Biochemist: The starting design is a nanobody, numbered sequentially along its chain: QVQLVESGGGLVQPGGSLRLSCVDSRSGVNYAVSNWYRQAPGKERELVAALFGNTRTLYADSVKGRFTISRDNAKNTVYLQMRDLKPEDTAVYYCNLREAGSDEFTPWGQGTQVTVSS

Its target is a HicB-like antitoxin domain-containing protein from candidate-phyla bacteria: MQLNLTSQIWKEGKMYVSYNPELDISTCGRTLNEAKKNLKEAIEAFLEEAEKMGTLKQILKESGFVLEKRKWQAPEFLGWERIPIAI

Co-folded model of the target and the binder:
Amino acid sequence: MQLNLTSQIWKEGKMYVSYNPELDISTCGRTLNEAKKNLKEAIEAFLEEAEKMGTLKQILKESGFVLEKRKWQAPEFLGWERIPIAI
Amino acid sequence: QVQLVESGGGLVQPGGSLRLSCVDSRSGVNYAVSNWYRQAPGKERELVAALFGNTRTLYADSVKGRFTISRDNAKNTVYLQMRDLKPEDTAVYYCNLREAGSDEFTPWGQGTQVTVSS
Repeated sequence: MQLNLTSQIWKEGKMYVSYNPELDISTCGRTLNEAKKNLKEAIEAFLEEAEKMGTLKQILKESGFVLEKRKWQAPEFLGWERIPIAI
Repeated sequence: QVQLVESGGGLVQPGGSLRLSCVDSRSGVNYAVSNWYRQAPGKERELVAALFGNTRTLYADSVKGRFTISRDNAKNTVYLQMRDLKPEDTAVYYCNLREAGSDEFTPWGQGTQVTVSS
């Protein structure tokens, strides 16, 4: 199974935090590349375990994935935007 | 040498609660996976709860809604909060962890015994 998933990365203090919104998975790392790698590893481990438990299909549907021609499709990524807020 | 220590087990009546702890003596470790397993006498070790990265969880159907896995990064500790305990939950509970960047889970420790009995 091949998926293209989102990695959102922020610097929080001295740590880099990475987040996958499609599956709601977050990790961190000491560098940007480490945070990216850690997120990929956590996502892969999650999908493997969900498949073993027989819950993968339900989880993907609940997360907005669509099964099309026997292939799972992640929610369509359309972009990002920074919204300025004044309080 | 990685050293995980499970604790927090004990004897409890049905409907009771316990919180298990799994302490990693190392500091600054990032985990791809944190797991709690259990093994009842004569049965194979089974996954009870898993935490992926810092946020996403999975639970065995038999414990869903009753058990919660969590992690305190400052203490390098993974918890299993168990509520509404049943006799079927009686087992030795083990944690293992897979460090981010590693292909291997930590070795099994001694575990902590949970006994649910009236």

How does the binder sit?

Structural biologist: Every structure and binding effect here is inferred by computation, not observed. In CDR2, Asn54, Thr55 and Arg56 hydrogen-bond to the target's backbone along Leu23 to Ser26, while Phe52 and Leu58 cover a target helix around Phe46. CDR1 and CDR3 meet the target's Cys28, Asn38 and Glu41.

Biochemist: What happens to binding with asparagine in place of the binder's Leu58?

Structural biologist: It probably deteriorates sharply. Leucine lies against the target's Phe46, Glu49, Ala50 and Met53; with asparagine, no reliable pose emerges. A polar amide presumably suits that largely greasy patch poorly.

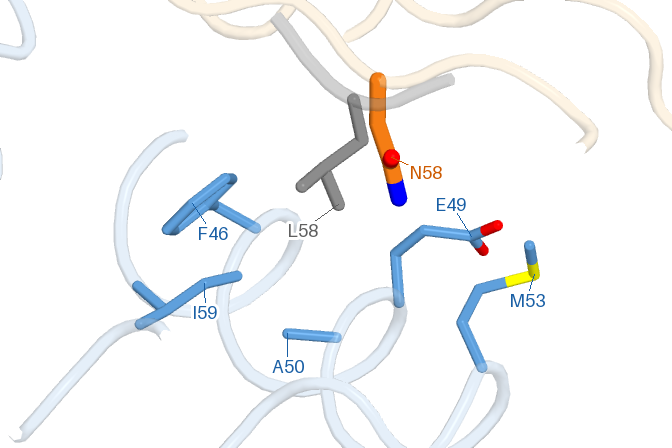
Asparagine in place of Leu58 near the target's Phe46 and Met53, with the old side chain gray, the new orange and target residues blue. Only one of the repeated predictions is pictured each time, with dashes for its possible hydrogen bonds; only those that persist from model to model count as bonds in the text.

Biochemist: I wonder how recognition responds to isoleucine in place of Asn30, leucine in place of Phe52, isoleucine in place of Leu58 and leucine in place of Tyr59.

Structural biologist: Predicted recognition suffers badly, and the placement becomes uncertain. Both residues covering the target's Phe46 change shape, which may matter, but no edit is isolated.

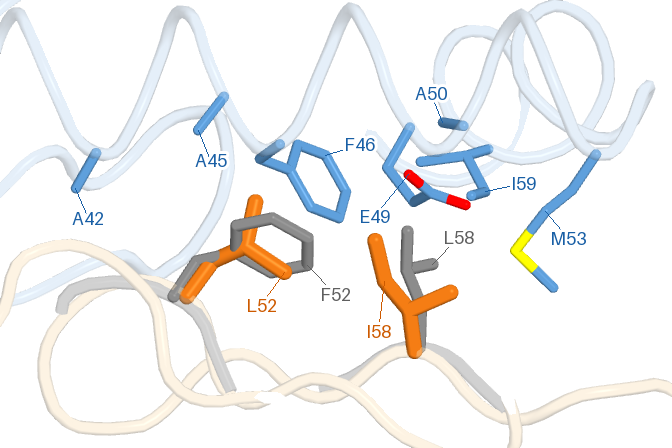
Isoleucine at 58 and leucine at 52, overlaid on the earlier pose near the target's Phe46.

Biochemist: Were the binder to carry lysine in place of Arg98, how would it fare?

Structural biologist: Likely better, so it becomes the incumbent. In CDR3, arginine only grazes the target's Glu41 and Ala45, whereas lysine forms a salt bridge with Glu41. Both are positive, so the gain presumably comes from where the charge sits.

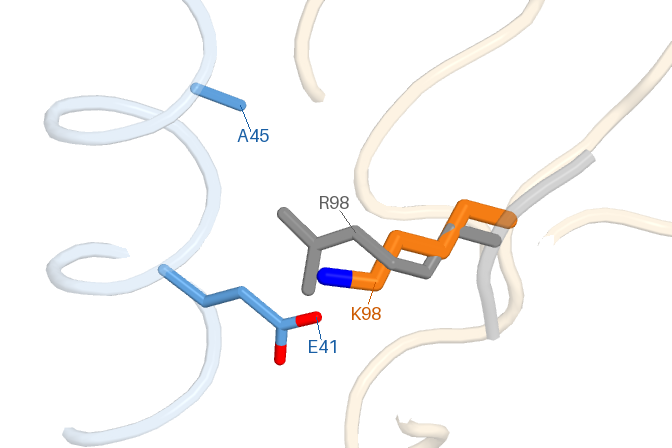
Lysine in place of Arg98, beside the target's Glu41 and Ala45.

Biochemist: True or false: alanine in place of Gly53 weakens predicted binding.

Structural biologist: True, severely. This CDR2 glycine skims the target's Ser26, Thr27 and Ala42, and one added methyl leaves no dependable pose. Space may be tight, or the loop may need backbone angles that favor glycine.

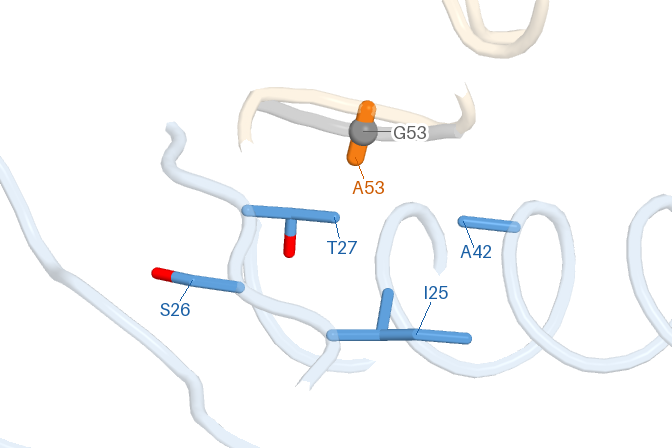
Alanine in place of Gly53, near the target's Ser26, Thr27 and Ala42.

Biochemist: Does it hold on more tightly with phenylalanine in place of Ala32 and serine in place of Thr55?

Structural biologist: Seemingly not; its predicted grip loosens greatly. Phenylalanine extends CDR1 packing from the target's Glu41 to Ala42, but serine loses threonine's hydrogen bonds to the target's Asp24 and Ser26 backbone. The binder's Lys98 also loses its salt bridge. Those losses may outweigh the added packing.

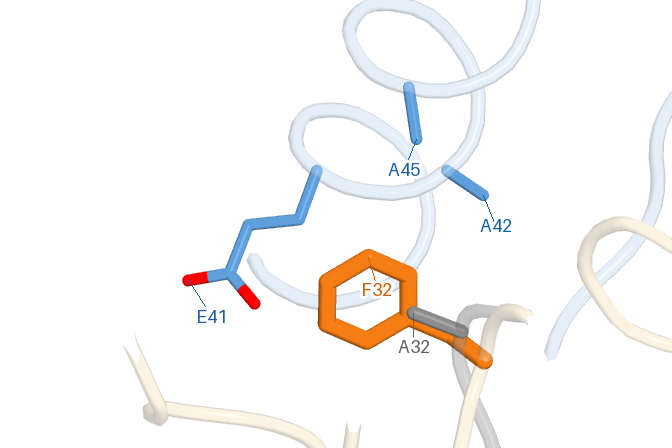
Phenylalanine in place of Ala32, near the target's Glu41 and Ala42.

Biochemist: What happens with serine in place of Ala32, proline in place of Gly53, lysine in place of Asn54 and glycine in place of Ala100?

Structural biologist: Binding probably falls steeply, with no trustworthy pose to inspect. Losing Gly53 could suffice, given the alanine result, though the other edits may contribute.

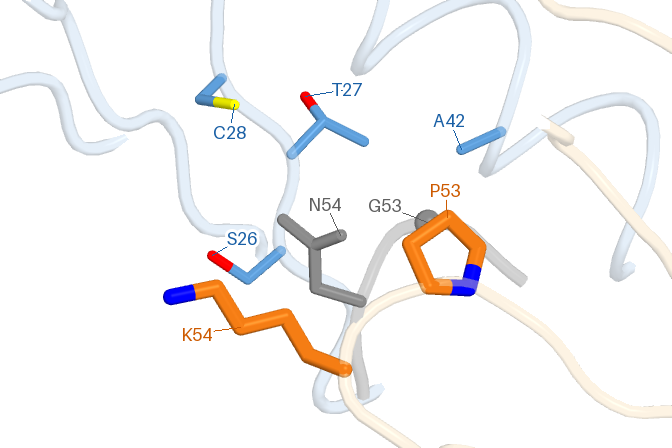
Proline at 53 and lysine at 54, near the target's Ser26 and Thr27.

Biochemist: How is recognition affected by aspartate in place of Gly28, proline in place of Ala32, isoleucine in place of Asn54 and proline in place of Ala100?

Structural biologist: It is predicted to improve, and the incumbent takes all four. Pro32 packs against the target's Ala42 as well as Glu41. Ile54 keeps the backbone hydrogen bond to the target's Ser26 and adds packing there. Asp28 brushes the target's Arg30, Pro100 touches the target's Asn38 less than alanine does, and the binder's Asn30 gains a backbone hydrogen bond to Asn38. The prolines may steady the loops, but credit cannot be divided.

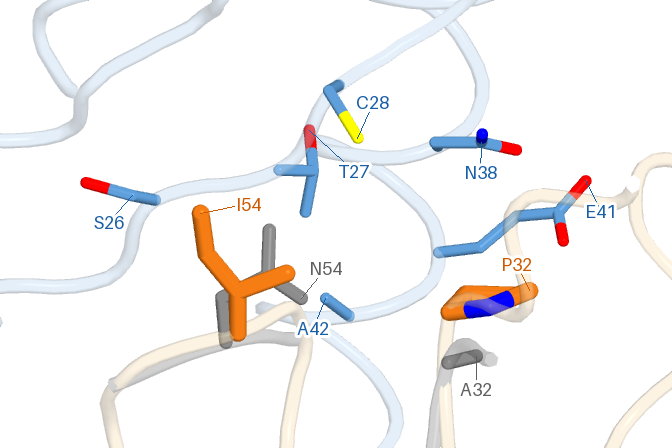
Proline at 32 and isoleucine at 54, with the target's Ser26, Glu41 and Ala42.

Biochemist: How would it fare with arginine in place of Pro32, alanine in place of Phe52, valine in place of Gly53 and tyrosine in place of Arg56?

Structural biologist: Likely far worse than the incumbent, with no settled pose. Phe52 and Arg56 both normally lean on the target's Phe46, but Gly53 is also gone, so the cause is ambiguous.

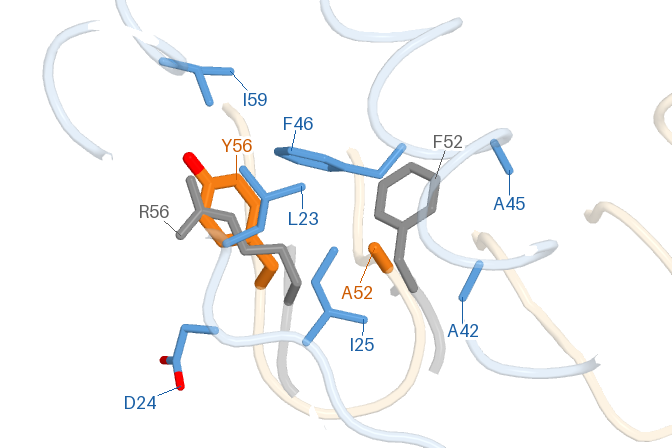
Tyrosine at 56 and alanine at 52, near the target's Ile25 and Phe46.

Biochemist: True or false: predicted binding holds up with glycine in place of Val33, aspartate in place of Gly53, arginine in place of Ile54 and aspartate in place of Pro100.

Structural biologist: False; it drops heavily, and the docking is unresolved. Aspartate at 53 could force a charge into a cramped spot, although any of the four might share the blame.

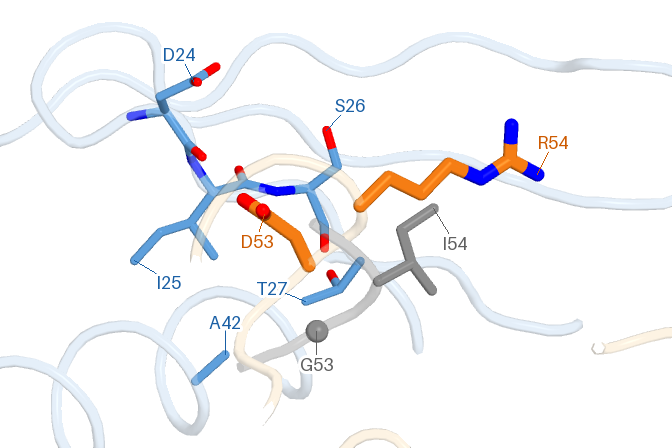
Arginine at 54 and aspartate at 53, overlaid on the earlier pose near the target's Ser26.

Biochemist: Is the hold tighter with glutamine in place of Thr55 and alanine in place of Thr57?

Structural biologist: Seemingly yes, by prediction, and both join the incumbent. Glutamine gives up threonine's contacts with the target's Ser26 but hydrogen-bonds to both the backbone and side chain of the target's Asp24, plausibly through its longer reach. Ala57 drops a faint contact with the target's Phe46, and the binder's Ile54 gains packing on the target's Thr27. Neither edit appears alone.

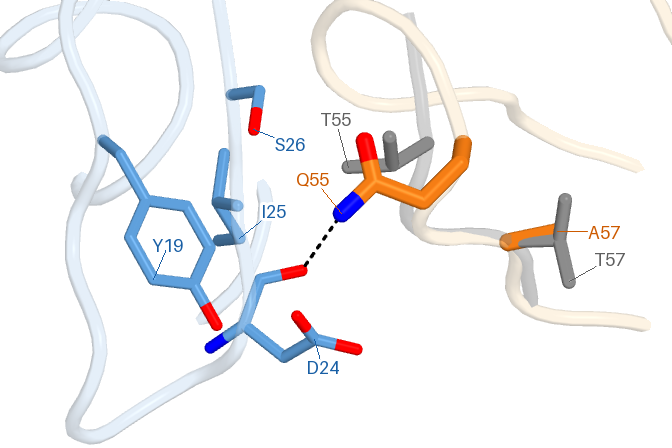
Glutamine at 55 and alanine at 57, with the target's Asp24 and Ser26.

Biochemist: What happens with tryptophan in place of Phe52, isoleucine in place of Arg56, methionine in place of Tyr59 and tyrosine in place of Lys98?

Structural biologist: Binding probably deteriorates drastically, leaving no credible pose. Tyrosine cannot make the salt bridge to the target's Glu41, isoleucine's side chain cannot hydrogen-bond to the target's Leu23, and tryptophan may crowd the helix. Their shares are unknown.

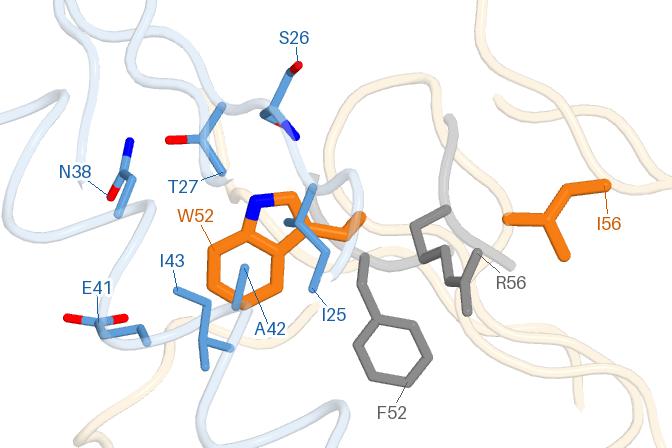
Tryptophan at 52 and isoleucine at 56, overlaid on the earlier pose near the target's Ile25 and Ala42.

Biochemist: I wonder what asparagine in place of Asp28 does to recognition.

Structural biologist: It looks essentially the same in the predictions, so Asp28 stays. Either residue just brushes the target's Arg30, suggesting the negative charge contributes little.

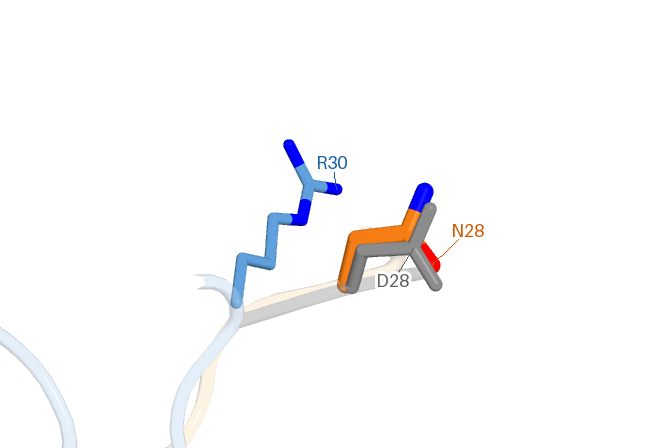
Asparagine in place of Asp28, beside the target's Arg30.

Biochemist: Were it to carry alanine in place of Phe52 and aspartate in place of Gly101, how would it compare?

Structural biologist: Likely on par, so the incumbent stands. Alanine still touches the target's Phe46 but leaves Ala45 and Glu49, where the binder's Val33 steps in; the binder's Asn35 also hydrogen-bonds to Glu49. Asp101 keeps the backbone bond to the target's Glu41 and forms a salt bridge with the target's Lys37, but sits near Glu41's like charge. CDR1 loses contacts with the target's Cys28, Asn38 and Ala42. Gains and losses appear to cancel.

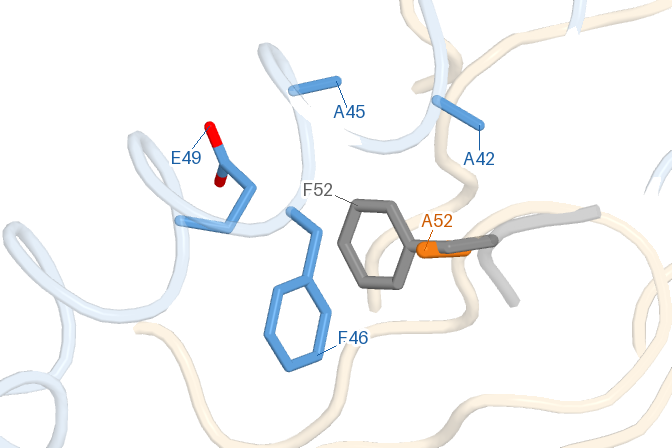
Alanine in place of Phe52, facing the target's Ala45, Phe46 and Glu49.

Biochemist: True or false: predicted binding declines with phenylalanine in place of Leu58 and phenylalanine in place of Tyr59.

Structural biologist: True, and by a lot. Phe58 keeps leucine's partners and adds the target's Ile59, Phe59 still grazes the target's Met53, and the binder's Ile54 slips off the target's Thr27. These contacts hardly explain so large a drop.

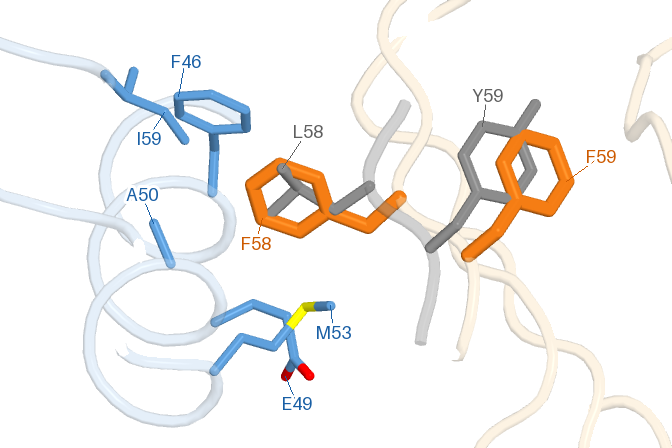
Phenylalanines at 58 and 59, near the target's Phe46, Met53 and Ile59.

Biochemist: Does it grip more tightly with glutamine in place of Arg56 and glycine in place of Leu58?

Structural biologist: Seemingly not; the modelled grip is much looser. Glutamine preserves arginine's hydrogen bond to the target's Leu23 and its packing on Ile25 and Phe46, but glycine leaves leucine's patch uncovered. That points toward position 58, without isolating it.

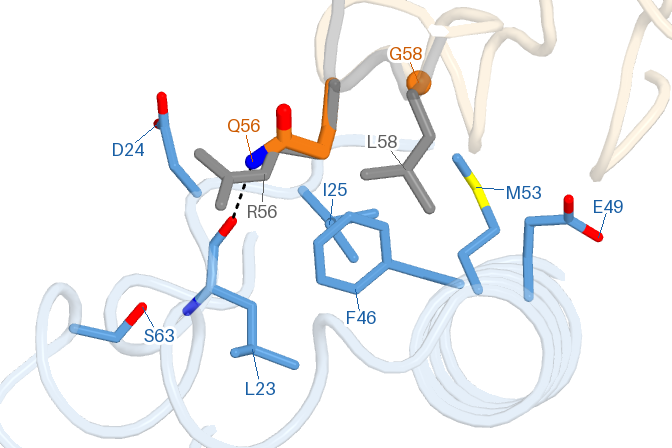
Glutamine at 56 and glycine at 58, with the target's Leu23, Phe46 and Met53.

Biochemist: What happens with threonine in place of Pro32, tyrosine in place of Gly53, arginine in place of Ile54 and glutamine in place of Tyr59?

Structural biologist: Binding probably worsens greatly, and no convincing pose remains. A ring at 53 seems hard to fit where even alanine fares poorly, though the edits are confounded.

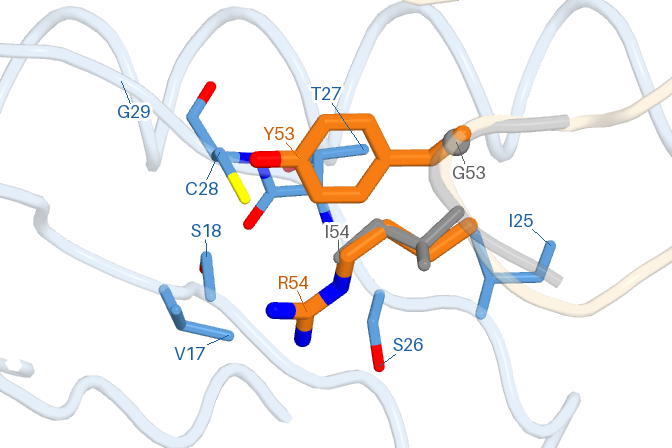
Arginine at 54 and tyrosine at 53, overlaid on the earlier pose near the target's Ser26 and Thr27.

Biochemist: Which design is best overall?

Structural biologist: The incumbent from round ten, with a confidently modelled interface and far better predicted binding than the start. It carries Asp28, Pro32, Ile54, Gln55, Ala57, Lys98 and Pro100: QVQLVESGGGLVQPGGSLRLSCVDSRSDVNYPVSNWYRQAPGKERELVAALFGIQRALYADSVKGRFTISRDNAKNTVYLQMRDLKPEDTAVYYCNLKEPGSDEFTPWGQGTQVTVSS

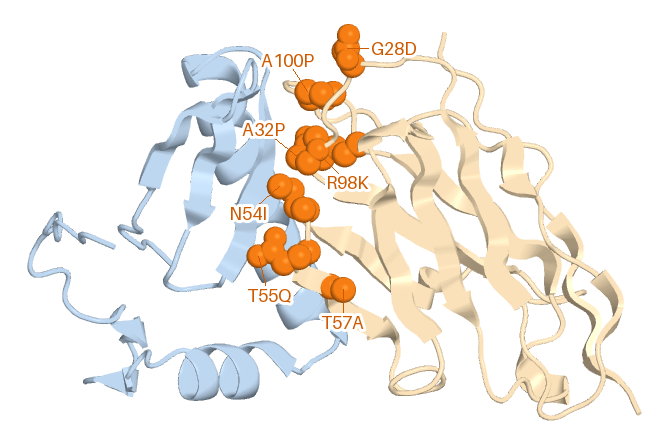
The final complex, target pale blue and binder pale orange, with side chains that differ from the start as orange spheres.

Biochemist: So what does this target want from a binder?

Structural biologist: The predictions favor leucine at 58 on the target's Phe46 and Met53 patch, glycine at 53, and lysine at 98 paired with the target's Glu41. They favor hydrogen bonds along the target's Leu23 to Ser26, supplied by Ile54's backbone, Gln55 and Arg56, and compact packing from Pro32, although these are never isolated. Phe52 covers the helix but can give way to alanine alongside Asp101, and the charge at 28 matters little. Avoid any side chain at 53, departures from leucine at 58, and changes that sacrifice the Glu41 salt bridge.